Interviewer: The target is a HEAT repeat domain-containing protein from the FCB group, possibly a single domain of it: MDNNELIQLIRDKQWDDVIENILSCDDNEVFKFALSQKDCPEIIILDLWQALDPDVRILVAKHPNTPMSVLKSMVHSDNDPKVRRIASKSYHMRRRSD

The starting binder is a nanobody: QVQLQESGGGLVQPGGSLRLSCAASGFTFSKYNLRWYRQAPGEEREFVAFINKDSSIINYADSVKGRFTISRDNGKNTLYLQMNSLKPEDTAVYFCVAGRLGEPQSWGQGTQVTVSS

Computed backbone of the complex, before any changes:
Amino acid sequence: MDNNELIQLIRDKQWDDVIENILSCDDNEVFKFALSQKDCPEIIILDLWQALDPDVRILVAKHPNTPMSVLKSMVHSDNDPKVRRIASKSYHMRRRSD
Amino acid sequence: QVQLQESGGGLVQPGGSLRLSCAASGFTFSKYNLRWYRQAPGEEREFVAFINKDSSIINYADSVKGRFTISRDNGKNTLYLQMNSLKPEDTAVYFCVAGRLGEPQSWGQGTQVTVSS
């Protein structure tokens, strides 16, 4: 499945098909597009939060569906200081909302 | 080639327990995130549980929380699913799934779990 087909599946909200195919993609722009969608499933986020590109990880840290356990791990262990700062902000904002 | 083989399925009464295993070969097991999915007849595949490569992140579907426990032994290249308090609605074929960025997901052949009185 090529990158344009994945983008179209994301636009069409066909998340089950996206879940099955997104890991075979090697294009960070596809990952960023998926993570730009508010309804991006948690299961996709669980695959992408350790992406090599820190811009992908920043989008994970900002995403409303990112599990709190992932945010904690990013705050503690991510090697990019911007990712750690953003994950910390998201973590504390969600604790206040809860 | 990535190879995954599930085992431990069977017939069990409601309230019973089963432990599923998934033996892995053909890849560096400790570098992969692992999942269990299940599929009941006529239904779409359903996420059950996730464990990342060093077990620091674990996630469950709401329908199995508190009853199922995912674990992995990277020394034995094996993924586990402990299923307790089984219900008829847990009846399905259970699949082991391995993935990491840059590679297609790899699926096992599945093991049947039947919960029936």

What is the site like?

Designer: It is mostly helical. The target offers hydrophobic Leu23, Phe31, Ile43, Leu46, Trp49 and Val70 among acidic residues such as Glu20, Asp26, Glu42 and Asp47. The complexes are modelled, and every binding outcome is a prediction from them rather than a measurement. All substitutions are in the binder, which is numbered sequentially rather than by an antibody scheme.

Interviewer: What does arginine in place of Ile57, in CDR2, do?

Designer: The starting nanobody has no reliable placement on the target, so none of its residues has known contacts. With arginine, predicted affinity is lower, and the placement stays uncertain.

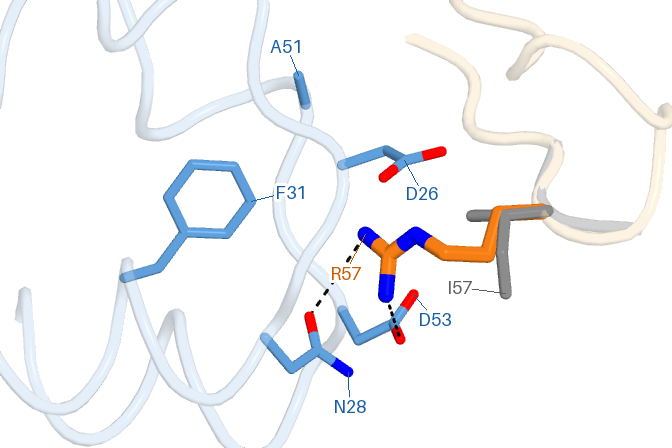
Arginine (orange) in place of Ile57 (gray), with target Asp26, Phe31 and Asp53 (blue). Each close-up shows one of several predicted models, with close polar atoms joined by dashes; the description keeps to bonds found in a majority of the models.

Interviewer: And isoleucine in place of Phe50 with aspartate in place of Asn59?

Designer: This CDR2 pair is expected to reduce affinity relative to the start. No dependable complex emerges to explain why.

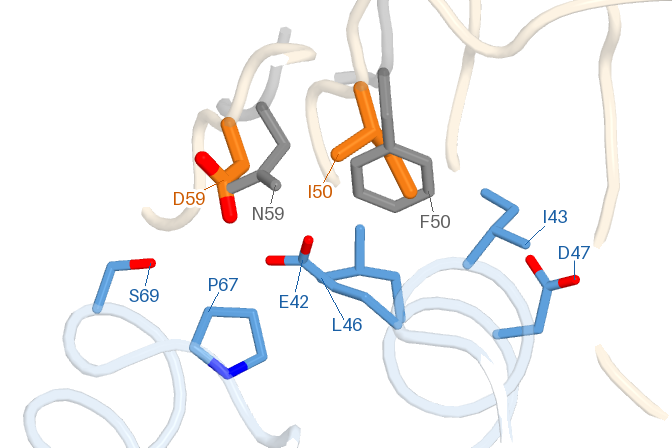
Isoleucine at 50 and aspartate at 59, with target Glu42 and Leu46.

Interviewer: In CDR3, tyrosine in place of Gly99 and asparagine in place of Glu103?

Designer: Adding a ring and removing a charge is computed to be unfavorable, with contacts still unresolved.

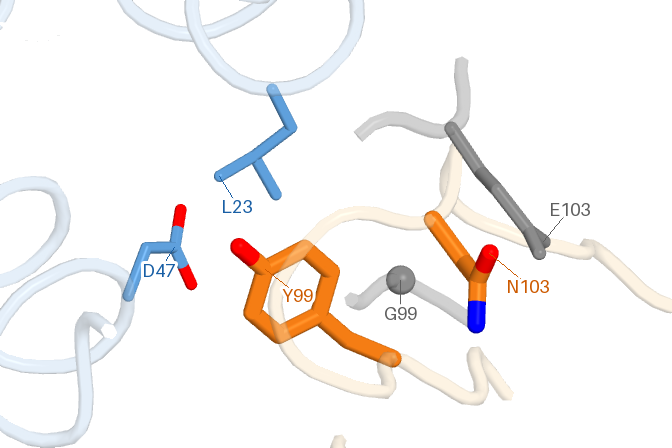
Tyrosine at 99 and asparagine at 103, with target Leu23 and Asp47.

Interviewer: Valine in place of Ile57, plus leucine in place of Pro104?

Designer: One shortens a CDR2 side chain and the other frees the CDR3 backbone. The modelled interaction gets weaker, for no visible reason.

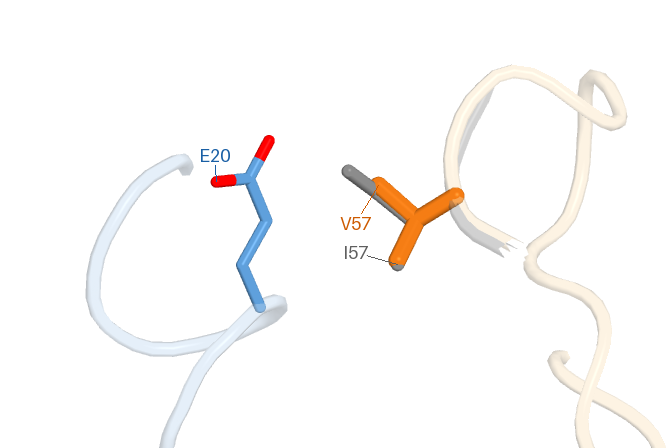
Valine at 57, with target Glu20.

Interviewer: What about lysine in place of Arg100 and tyrosine in place of Gly102?

Designer: CDR3 keeps its charge and gains bulk. The design is less likely to bind, by the model, and has no settled position.

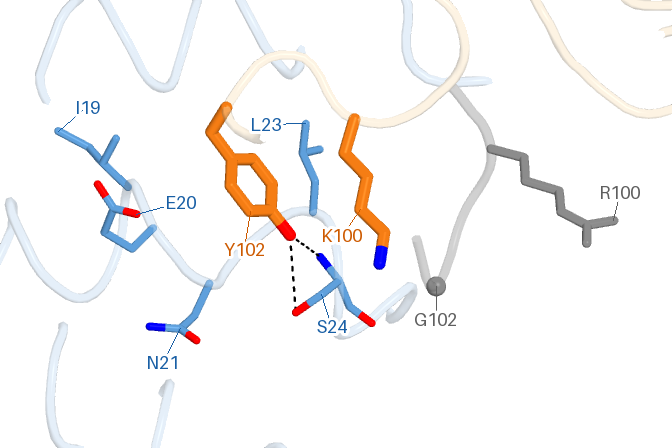
Lysine at 100 and tyrosine at 102, with target Glu20 and Leu23.

Interviewer: In CDR1, isoleucine in place of Arg35?

Designer: Trading the positive charge for a branched hydrocarbon lowers predicted affinity. The interface remains undefined.

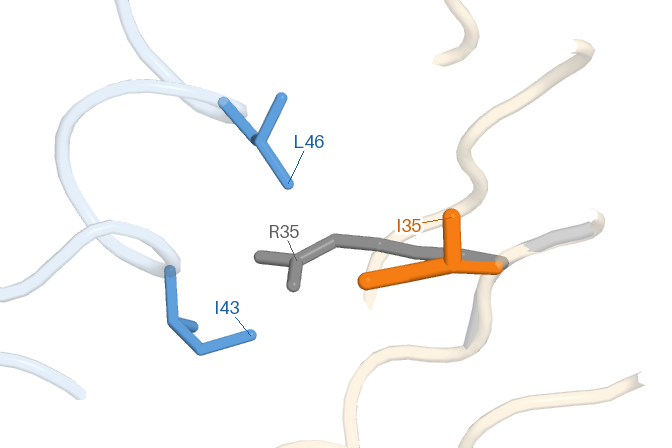
Isoleucine at 35, with target Ile43 and Leu46.

Interviewer: And proline in place of Arg35?

Designer: That is also computed to be unfavorable. Both substitutions remove the charge, which may matter, though neither gives a trustworthy complex.

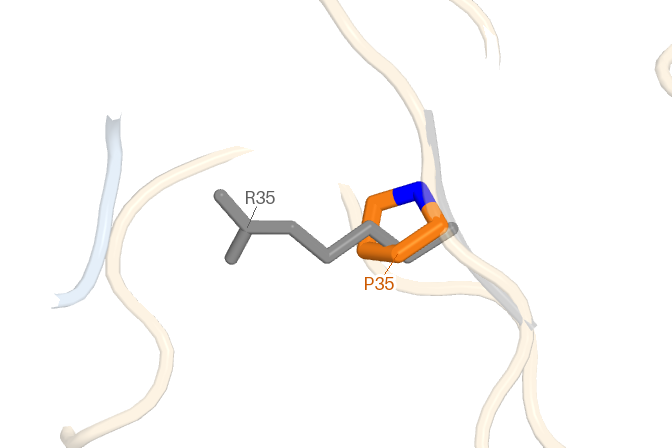
Proline in place of Arg35.

Interviewer: Glycine in place of Phe50?

Designer: Removing the side chain is expected to reduce affinity. The ring may be useful, but there are no reliable contacts to confirm it.

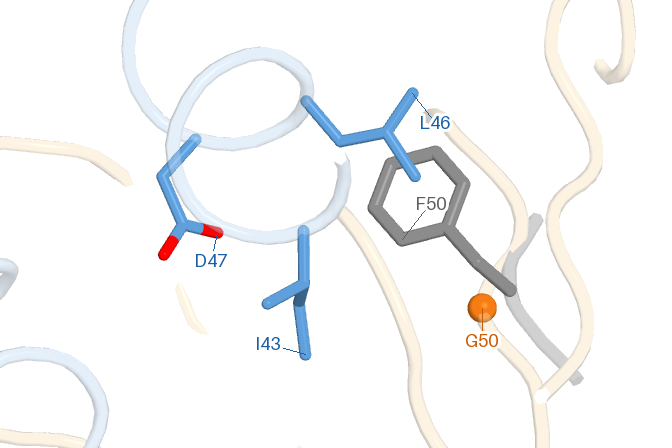
Glycine at 50, with target Ile43, Leu46 and Asp47.

Interviewer: Serine in place of Asn33, with glutamate in place of Pro104?

Designer: With a shorter polar group in CDR1 and another acid in CDR3, predicted affinity falls. The binding geometry is still unclear.

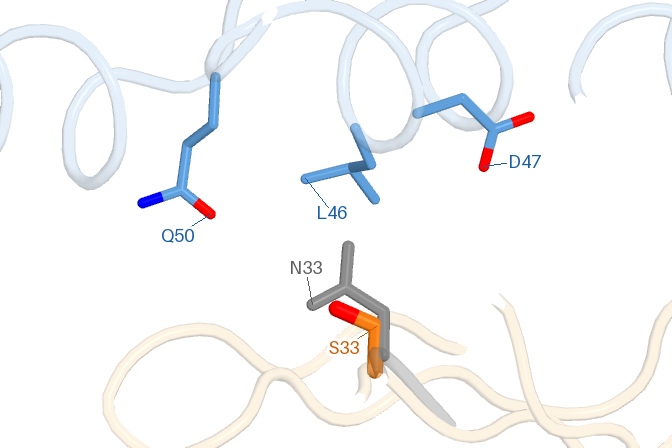
Serine at 33, with target Asp47 and Gln50.

Interviewer: Histidine in place of Asn33 and leucine in place of Phe50?

Designer: The modelled interaction weakens, again without a credible placement. The starting sequence remains the running best.

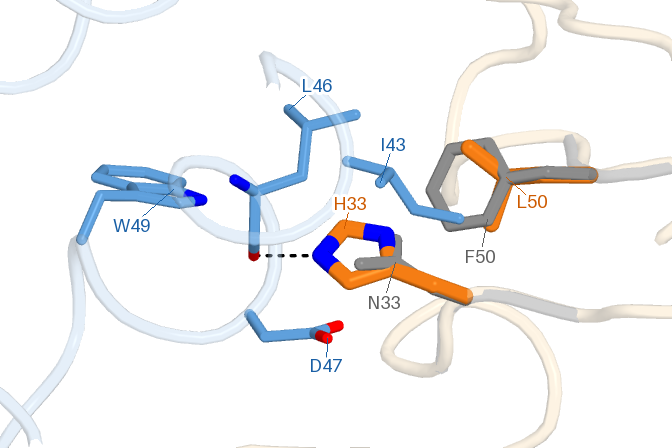
Histidine at 33 and leucine at 50, with target Leu46 and Trp49.

Interviewer: Tyrosine in place of Phe50?

Designer: This is expected to enhance affinity, and it becomes the running best. The nanobody now has a defined position, with its Tyr50 lying against target Leu46 and hydrogen bonding to that residue's backbone. Only a hydroxyl is added, so that bond probably helps fix the ring in place. The phenylalanine, isoleucine, glycine and leucine side chains cannot make it.

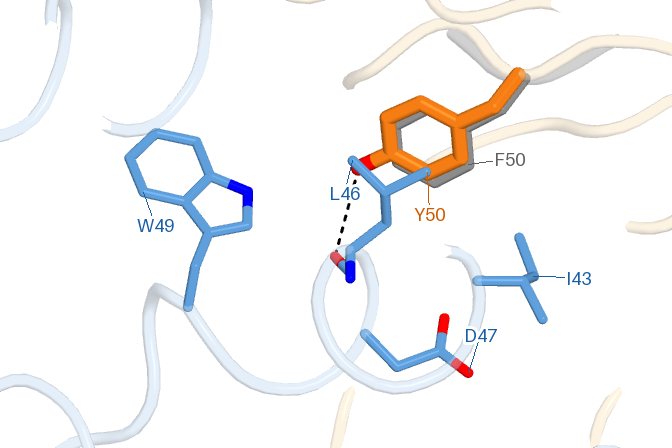
Tyrosine at 50, with target Ile43, Leu46 and Trp49.

Interviewer: On that background, tyrosine in place of both Gly99 and Gln105?

Designer: Binder Gly99 only grazes target Leu23, while binder Gln105 rests against it. Predicted affinity is far lower, and the defined placement is lost. Two large rings may crowd this patch, but their effects cannot be separated.

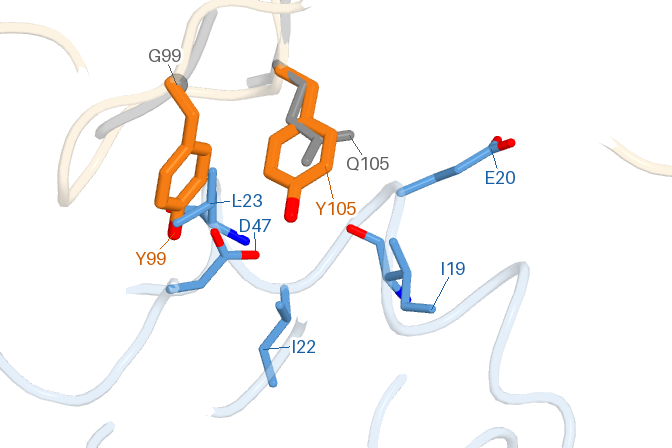
Tyrosines at 99 and 105, with target Ile19, Leu23 and Asp47.

Interviewer: Glutamate in place of Gly102?

Designer: The glycine makes a backbone-to-backbone hydrogen bond with target Leu23. The design is much less likely to bind, by the model, and its position becomes uncertain. The loop may need glycine's small size or flexibility, and the acidic target surface may repel glutamate.

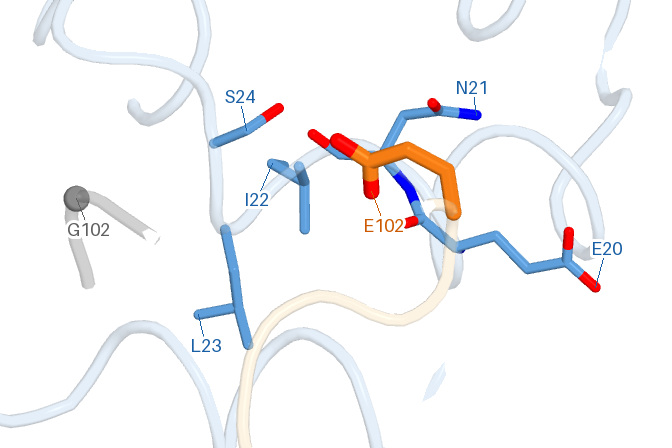
Glutamate at 102, with target Glu20, Leu23 and Ser24.

Interviewer: Leucine in place of both Tyr50 and Ile57?

Designer: The tyrosine holds target Leu46, and the isoleucine sits against target Trp49, Ser69 and Val70. The modelled interaction gets far weaker, leaving no dependable complex. Losing the tyrosine's hydrogen bond is a plausible cause, though either substitution could contribute.

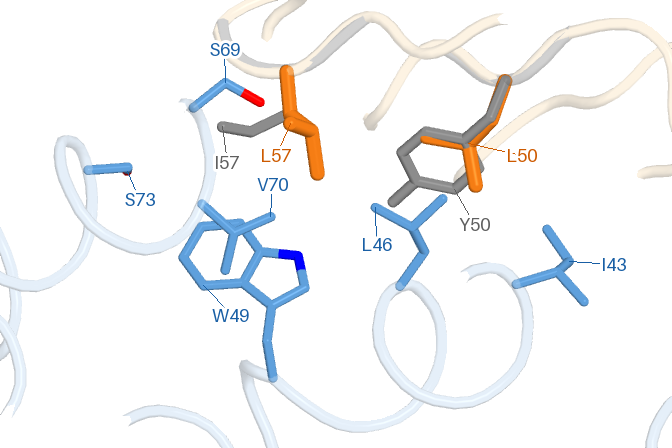
Leucines at 50 and 57, with target Leu46, Trp49 and Val70.

Interviewer: Asparagine in place of Arg35, with leucine in place of Ile57?

Designer: The arginine touches target Ile43 and forms a salt bridge with target Asp47, while the isoleucine covers the target's Trp49 patch. The pair is computed to be strongly unfavorable, and the interface is no longer resolved. Short, neutral asparagine cannot keep the salt bridge, and leucine's different branching may fit poorly. The Tyr50 design remains the running best.

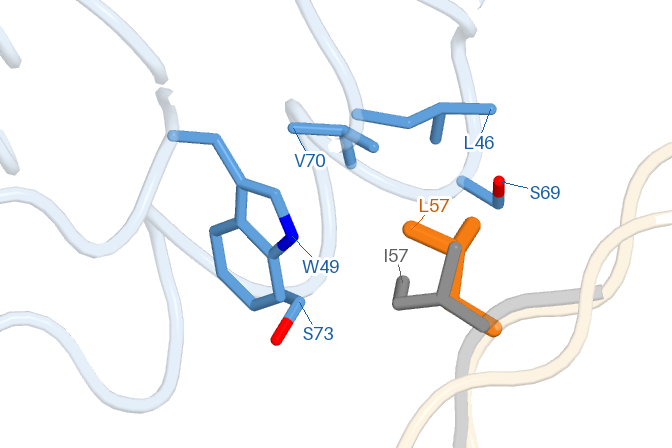
Leucine at 57, with target Trp49, Ser69 and Val70.

Interviewer: Valine in place of Ile57 and isoleucine in place of Leu101?

Designer: Binder Ile57 covers that same patch, and binder Leu101 meets target Leu23, Phe31 and Ala51. Predicted affinity is much higher, and both substitutions carry forward. Valine keeps the same partners, while the new isoleucine adds target Asp26 and Leu48 to those of the leucine.

Elsewhere, binder Tyr50 gains a hydrogen bond to target Trp49, binder Asn52 settles against that tryptophan, and binder Arg35 bonds to the backbone of target Ile43. The reshaped side chains may let the whole face seat more closely. Neither earns the credit alone, and the same valine appears in an unfavorable pair on the starting sequence.

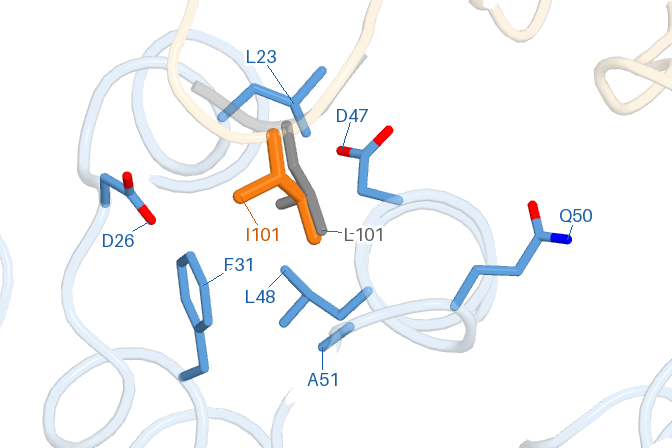
Isoleucine at 101, with target Leu23, Phe31, Leu48 and Ala51.

Interviewer: Leucine in place of Gly99?

Designer: The glycine hardly reaches target Leu23. The substitution is computed to be favorable and joins the running best. Leucine now packs against target Leu23, and binder Gln105 gains a hydrogen bond to the backbone of target Ile19, although binder Arg35 loses its bond to the backbone of target Ile43. Leucine probably fills a hydrophobic gap. Tyrosine might be too bulky for it, but appears here only alongside other substitutions.

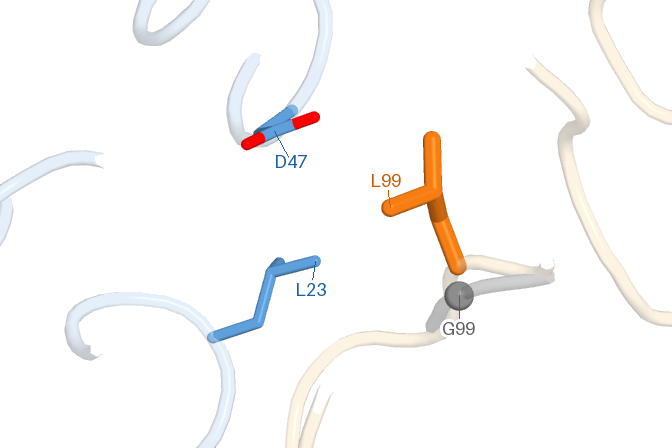
Leucine at 99, with target Leu23 and Asp47.

Interviewer: In CDR2, tyrosine in place of Lys53 and threonine in place of Ile58?

Designer: The lysine just brushes target Gln50, and the isoleucine's backbone hydrogen bonds to target Ser69. The modelled interaction gets stronger, so both are kept. Tyrosine lies against target Gln50, and threonine preserves the backbone bond. The ring's broader contact could explain the gain, but a more polar side chain at 58 may also help.

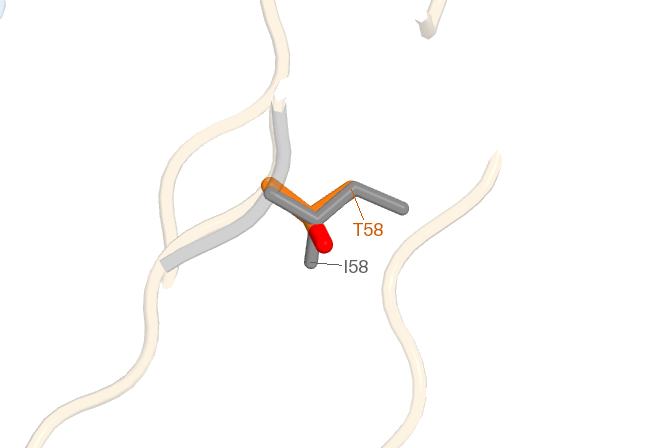
Threonine in place of Ile58.

Interviewer: Tryptophan in place of Gly102 and glycine in place of Pro104?

Designer: Binder Gly102 has its backbone bond to target Leu23, and the proline rests on target Ser24. The pair is expected to reduce affinity and is not kept. Yet tryptophan retains the bond and reaches target Asp26 and Phe31, while the new glycine also bonds to the backbone of target Leu23. These contacts do not explain the loss. Perhaps the loop's shape depends on flexibility at 102 and rigidity at 104.

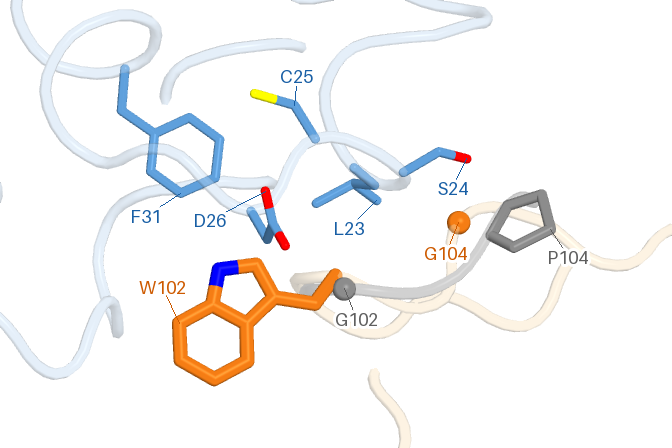
Tryptophan at 102 and glycine at 104, with target Leu23, Ser24, Asp26 and Phe31.

Interviewer: Which design is best overall?

Designer: The one carrying Tyr50, Tyr53, Val57, Thr58, Leu99 and Ile101. Its interface is modelled with confidence, and its predicted affinity is far above the start's. Its sequence is: QVQLQESGGGLVQPGGSLRLSCAASGFTFSKYNLRWYRQAPGEEREFVAYINYDSSVTNYADSVKGRFTISRDNGKNTLYLQMNSLKPEDTAVYFCVALRIGEPQSWGQGTQVTVSS

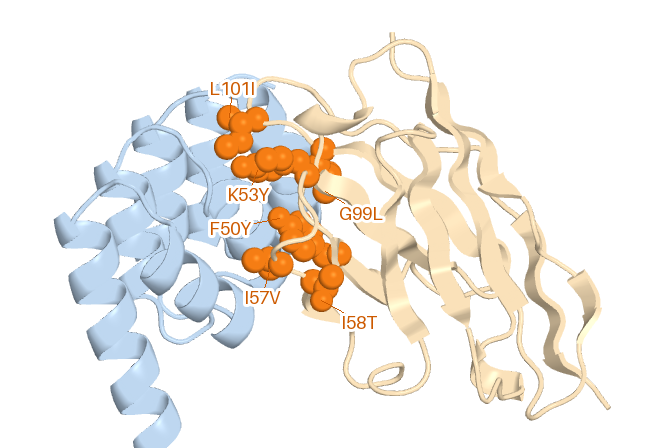
The final complex, with the target pale blue, the binder pale orange and the substituted side chains as orange spheres.

Interviewer: So what does this target want from a binder?

Designer: The predictions favor tyrosine at binder position 50, with a ring to cover target Leu46 and a hydroxyl for hydrogen bonding. They favor aliphatic side chains on either side: valine at 57 against target Trp49 and Val70, leucine at 99 against target Leu23, and isoleucine at 101 among target Leu23, Phe31 and Leu48. Tyrosine at 53, on target Gln50, is favored together with threonine at 58.

The modelled polar contacts also look worth keeping: binder Arg35 with target Asp47, binder Asn33 with target Gln50, binder Asn59 with target Glu42, and the backbone of binder Gly102 with target Leu23. In the binder, the predictions argue against removing the charge at 35 or the ring at 50, and against glutamate at 102. On the weaker evidence of paired substitutions, they also discourage leucine at 57, large aromatics at 99, 102 or 105, and replacing Pro104.